Designing a nanobody against a Spirochaetota oxidoreductase domain

An isoleucine in a loop of the target sits at the heart of this site, flanked by a lysine and an aspartate, with hydrophobic patches on nearby helices. The target is a pyruvate/ketoisovalerate oxidoreductase catalytic domain-containing protein from Spirochaetota, and the binder is a 117-residue nanobody.

Target sequence: MESKSVVLCGVGGQGIILASEIISEALFRHGYDVKKNEIHGMSQRGGSVLSFIRFGDKVYSPVVKLGEADIVMGFEELEMLRNVHYLKKDGHAVTTDIKIDPVPVILGSAEYPRDIPATLKKYTKNLCVLDIENALRAIGNVKAINVLVIGYLSHLLPEVKELTWKDAISEMVKPEFREMNLKAFDFGKQLACEFNPQ

Starting nanobody: EVQLVESGGGLVQPGGSLRLSCAASGGITISMHLGWFRQAPGKEREFVAAIHWYYGNTAYADSVKGRFTISADNSKNTAYLQMNSLKPEDTAVYYCAKITRGDSGDWGQGTLVTVSS

Numbering runs sequentially along each chain and follows no antibody scheme. The central isoleucine is the target's I100, between K99 and D101. Nothing here is measured in a lab: every structure and every outcome is computed. Each variant is built on, and compared with, the best design so far, called the reference. Swaps always refer to the binder.

1. The binder's S31, in CDR1, touches the target's K99 and hydrogen-bonds to its backbone. Is S31→A predicted to strengthen, weaken or preserve binding? Strengthen it, by this estimate, and the variant becomes the reference. Alanine gives up the hydrogen bond but stays against K99. Elsewhere, the binder's R101 trades its salt bridge with the target's D101 for a backbone hydrogen bond and comes near the target's R114. The binder's G102 also gains a backbone bond to D101, while its I30 leaves the target's I98 and V142. The gain may come from this resettling of CDR3, though the contacts give no clear explanation.

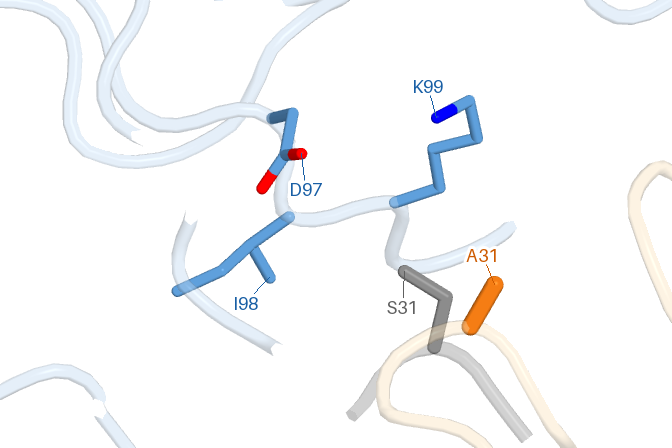
S31→A beside the target's D97, I98 and K99, with the old side chain in gray, the new one in orange and target residues in blue. Here and below, any dashes link polar atoms that lie close in one sampled model; the text follows the consensus of the predictions, so the two can differ.

2. In CDR3, the binder's R101 lies against the target's K99 and Y112 and close to the positive R114. Both it and the binder's G102 make backbone hydrogen bonds to the target's D101. Could R101→Y + G102→F give a tighter hold? No, the modelled hold is far looser. The tyrosine touches the target's K99, V105 and Y112 and hydrogen-bonds to D101, and the phenylalanine meets R114. However, both backbone bonds disappear, and the binder's A31 loses K99. Two rings may be too bulky for the loop to lie as before, although this pair cannot show which swap matters more.

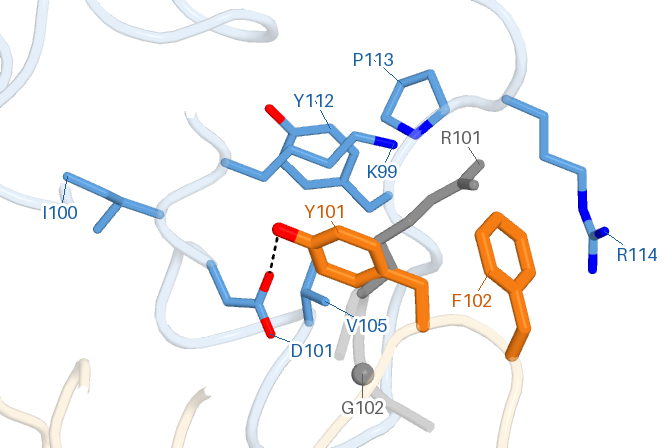
R101→Y + G102→F, with target residues including K99, D101, V105, Y112 and R114.

3. The binder's R101 still sits between two positive target residues, K99 and R114, while touching Y112 and bonding to D101 through its backbone. After R101→T, is the binder expected to bind more or less avidly? More avidly, it seems, and this variant is the new reference. Threonine keeps the contacts with K99 and Y112 and the backbone bond, but no longer reaches R114. A small, neutral side chain probably relieves charge repulsion while leaving the loop in place.

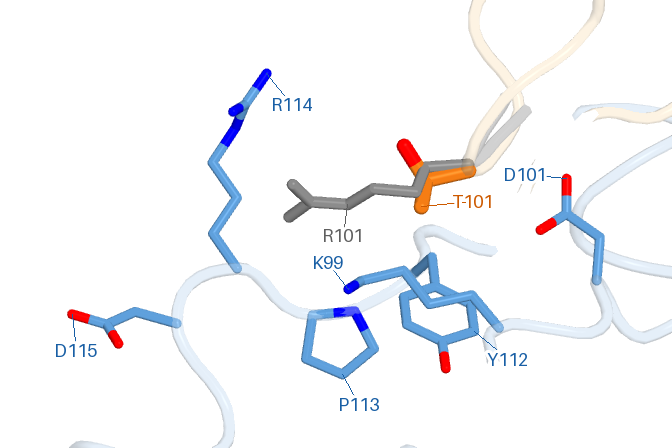
R101→T, with target residues including K99, D101, Y112 and R114.

4. The binder's H33, in CDR1, rests against the target's I100, D101 and I106 and hydrogen-bonds to the backbone of D101. Say we introduce H33→D: is the prediction a gain, a loss or no real change? A large loss. Aspartate keeps a bond to that backbone and forms a salt bridge with the target's R45, which the binder's N57 now contacts too. But the ring's packing is gone, and a negative charge sits beside the target's D101. The binder's A59 also loses the target's V103 and I106, and its T101 loses K99. The salt bridge apparently cannot pay for like charges and lost hydrophobic contact at the centre of the site.

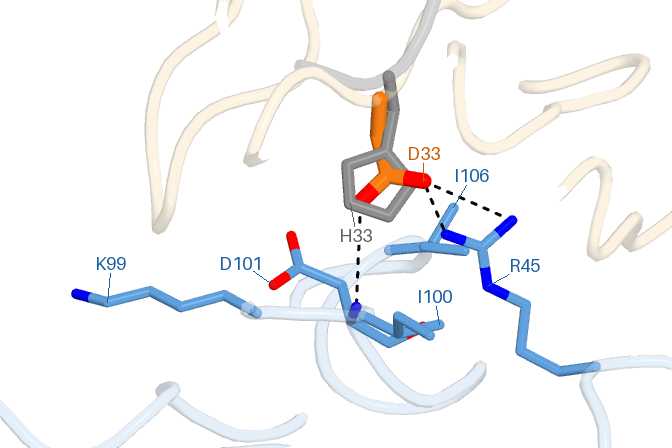
H33→D among the target's R45, K99, I100, D101 and I106.

5. The binder's G102 meets the target only through its backbone hydrogen bond to D101. Does G102→R make the binder stick better in the model? No, it makes predicted binding much worse. The bond is lost, and the arginine lands near the target's positive K99 and R114. The binder's T101 loses its own bond to D101, and in CDR1, I30 and A31 lose the target's I132 and K99 respectively. Repulsion may contribute, as may the loss of glycine's freedom to adopt backbone angles that other residues find costly.

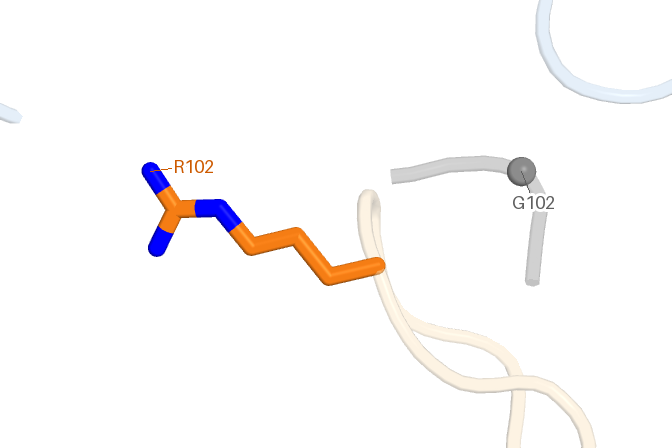
G102→R, with the earlier binder overlaid on the variant's pose and no target residue near enough to draw.

6. The binder's A31 touches the target's K99, while its D103, in CDR3, has no consistent target contact. Is the A31→N + D103→R variant predicted to outperform the reference? Yes, it outperforms, and both swaps are carried forward. Asparagine hydrogen-bonds to the backbone of the target's D97 and K99 and lies against I98 and K99. The arginine's only notable neighbour on the target is R114, a like charge. An amide bonding to exposed backbone is the more obvious explanation, but neither swap is tested alone, so the credit stays with the pair.

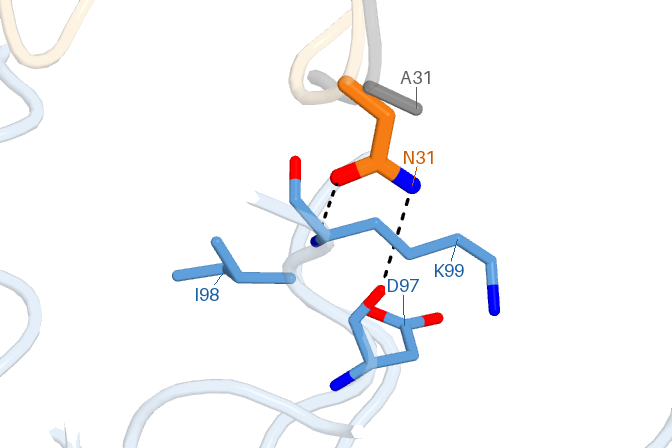
A31→N beside the target's D97, I98 and K99.

7. The binder's R103 now sits near the target's R114 and makes no evident favorable contact. What is the best estimate for R103→W: stronger, weaker or preserved binding? Much weaker, by this estimate. Tryptophan reaches the target's I106 and L107 and hydrogen-bonds to the backbone of I106. Meanwhile the binder's T101 loses the target's K99, Y112 and D101. The ring seems to draw CDR3 toward the hydrophobic helix, at the expense of a more valuable attachment.

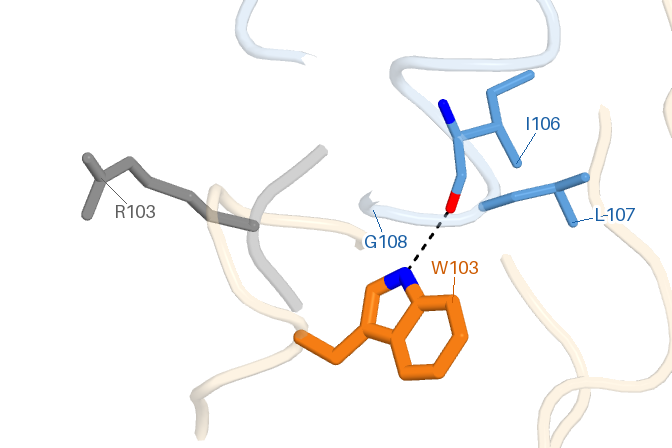
R103→W near the target's I106, L107 and G108, with the earlier binder overlaid on the variant's pose.

8. In the reference, the binder's G102 keeps its backbone bond to the target's D101. Could G102→S tighten the hold? No, the predicted hold is looser. Serine finds no lasting contact, and the neighbouring T101 again comes away from the target's K99, D101 and Y112. Since even a small, uncharged side chain does this, charge cannot be the whole story at this position. The loop probably needs glycine's flexibility or its lack of bulk.

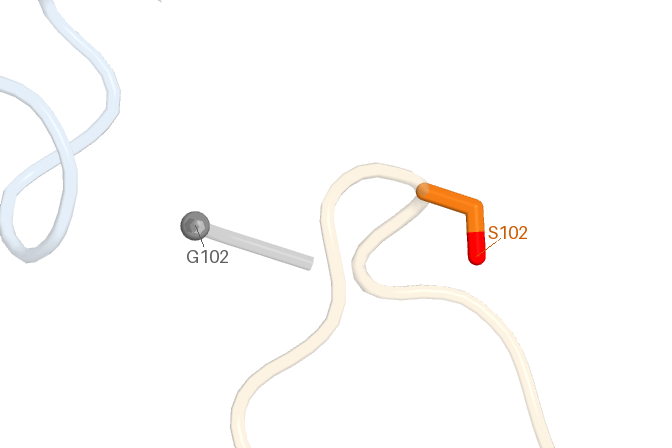
G102→S, with the earlier binder overlaid on the variant's pose and no target residue within drawing range.

9. The binder's Y55, in CDR2, nestles among the target's Q14, I98, I100 and V142. After Y55→N, is modelled binding more or less avid? Less avid, it seems. Asparagine hydrogen-bonds to the backbone of the target's G12, and its own backbone bonds to R45, but of the old partners only I100 remains. The new polar bonds apparently do not replace a large ring in this mostly hydrophobic pocket.

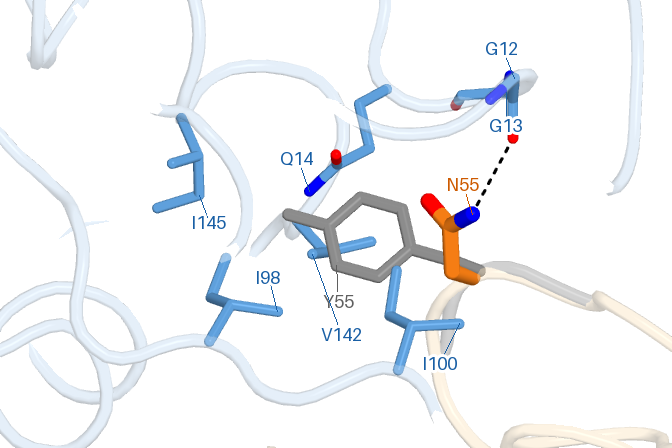
Y55→N, with target residues including G12, Q14, I98, I100 and V142.

10. The binder's I30, in CDR1, touches the target's I132 and E133, with a backbone hydrogen bond to E133, and its Y55 spans Q14, I98, I100 and V142. With I30→N + Y55→L, should we expect a gain, a loss or no real change? The prediction is a large loss. Asparagine keeps only a touch on E133, and leucine retains the hydrophobic partners but misses Q14. The binder's N31 also loses the target's I98, and its Y54 loses L136 and V142. This whole side of the interface appears to loosen, though the blame cannot be divided between the swaps.

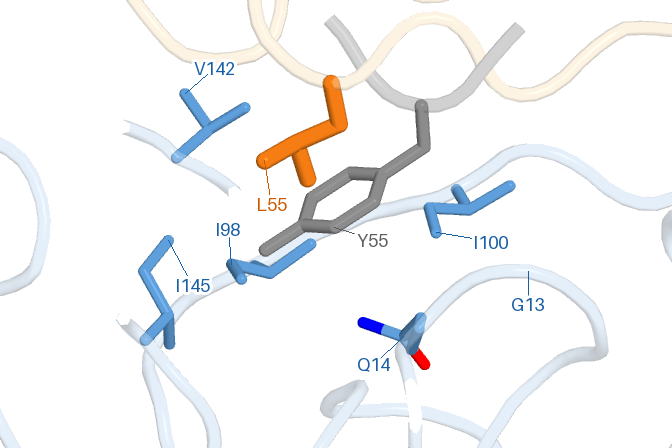
Y55→L, with target residues including Q14, I98, I100 and V142.

11. The binder's Y54, in CDR2, covers the target's L136 and V142, and its G102 bonds to the target's D101. Is Y54→D + G102→L predicted to make the binder stick better? No, it makes predicted binding worse. Aspartate touches only V142, and leucine has no stable partner. The binder's I99 and R103 pick up the target's I106, but its T101 loses K99 and the bond to D101, and its A59 loses V103. A charge on a hydrophobic patch could be costly, yet replacing the glycine hurts on its own in other variants, so the aspartate's share is unknown.

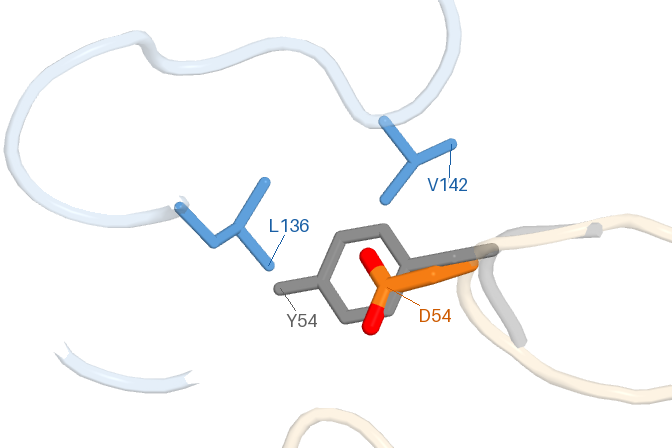
Y54→D beside the target's L136 and V142.

12. The binder's Y55 reaches past the target's I98, I100 and V142 to Q14. Does the Y55→H variant outperform the reference in the model? No, it underperforms. Histidine keeps the hydrophobic neighbours but falls short of Q14, and the binder's N57 loses its hydrogen bond to the backbone of the target's G12. A smaller, more polar ring probably fills the pocket less well.

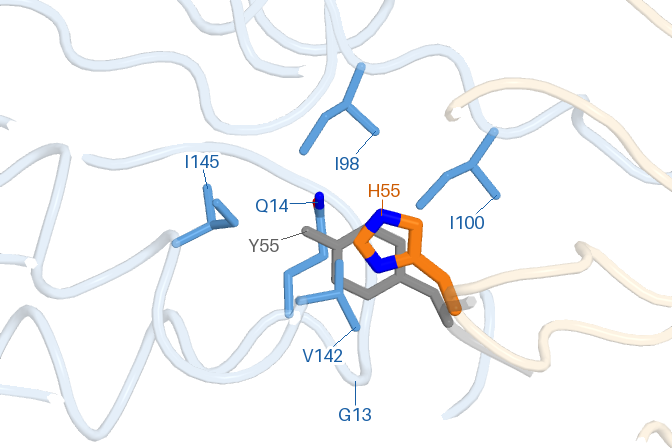
Y55→H, with target residues including Q14, I98, I100 and V142.

13. The binder's I30 sits on the target's I132 and E133, while its N57, in CDR2, touches I100 and bonds to the backbone of G12. Would I30→Y + N57→S be expected to strengthen, weaken or preserve binding? Weaken it, by this estimate. Tyrosine spreads over the target's D97, I98, I132, E133 and L136 and hydrogen-bonds to D97, but the backbone bond to E133 is gone. Serine loses the G12 bond and only grazes G46 and I100. Either lost bond might outweigh the broader contact, and the pair does not tell them apart.

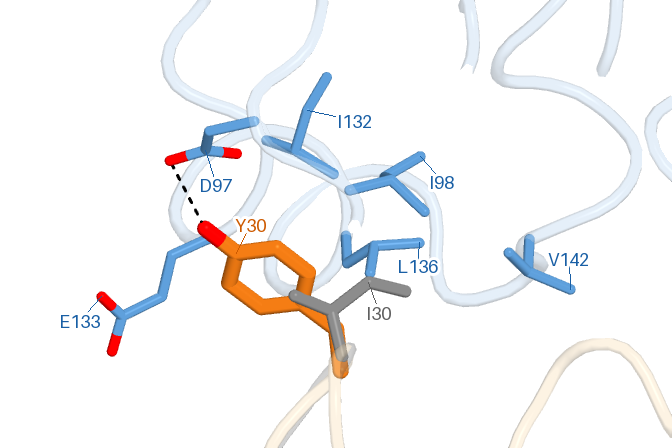
I30→Y, with target residues including D97, I98, I132, E133 and L136.

14. The binder's I99, in CDR3, just brushes the target's D101 and I106, and its Y55 occupies the pocket of Q14, I98, I100 and V142. Could Y55→L + I99→F give a tighter hold? No, the computed hold is far looser. Leucine again misses Q14. Phenylalanine settles against the target's I106, while the binder's A50 loses I106 and its A59 loses V103. The ring may wedge CDR2 away from that helix, but leucine features in another large predicted loss and could be responsible too.

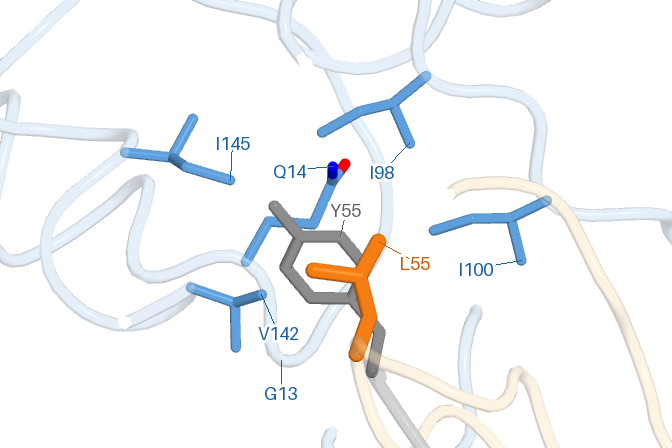
Y55→L, with the target's Q14, I98, I100 and V142 among the residues drawn.

15. The binder's Y54 lays its ring across the target's L136 and V142. After Y54→F, is the binder predicted to bind more or less avidly? Apparently neither: binding looks about the same, and the reference stays. Phenylalanine keeps both contacts, which suggests that the hydroxyl adds little here.

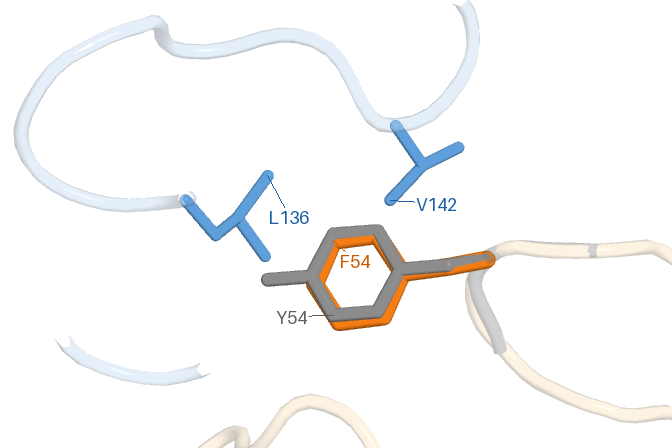
Y54→F beside the target's L136 and V142.

The best design overall is variant 6, which differs from the start by S31→N + R101→T + D103→R. Its predicted binding is far better than the starting nanobody's, and its interface is modelled with confidence.

Final nanobody: EVQLVESGGGLVQPGGSLRLSCAASGGITINMHLGWFRQAPGKEREFVAAIHWYYGNTAYADSVKGRFTISADNSKNTAYLQMNSLKPEDTAVYYCAKITTGRSGDWGQGTLVTVSS

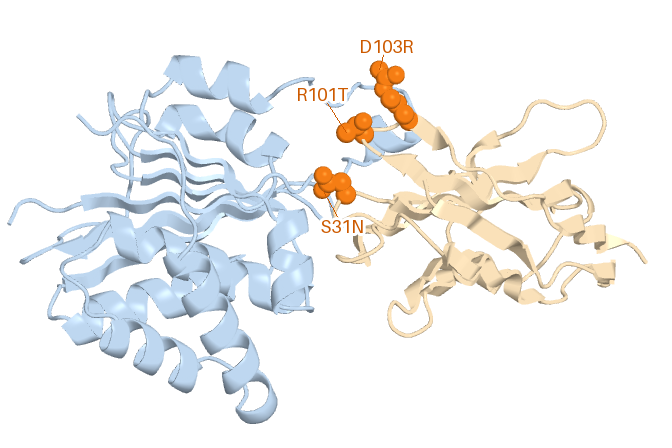
The whole final complex, with the target in pale blue, the binder in pale orange and the side chains that differ from the start as orange spheres.

The predictions favor a binder that follows the target's loop from D97 to D101, bonding to its backbone and enclosing I100. On the binder, that means histidine rather than aspartate at 33, a small neutral residue such as threonine at 101, and glycine at 102, where every replacement tried comes with a predicted loss. At 31, alanine improves on serine, and asparagine does better still when paired with arginine at 103.

Around that loop, the predictions favor covering the hydrophobic patches. Tyrosine is preferred at binder position 55, where it reaches the target's Q14, and either tyrosine or phenylalanine suits 54, over L136 and V142. The binder's I30 and N57 look worth keeping, though they are changed only in pairs. Its H52 on the central loop, and F47, A50 and A59 along the target's helix from V103 to L107, contribute contacts but are untested. Avoid a negative charge at 33, positive charges at 101 and 102, and bulky CDR3 rings that win new contacts while dislodging existing ones.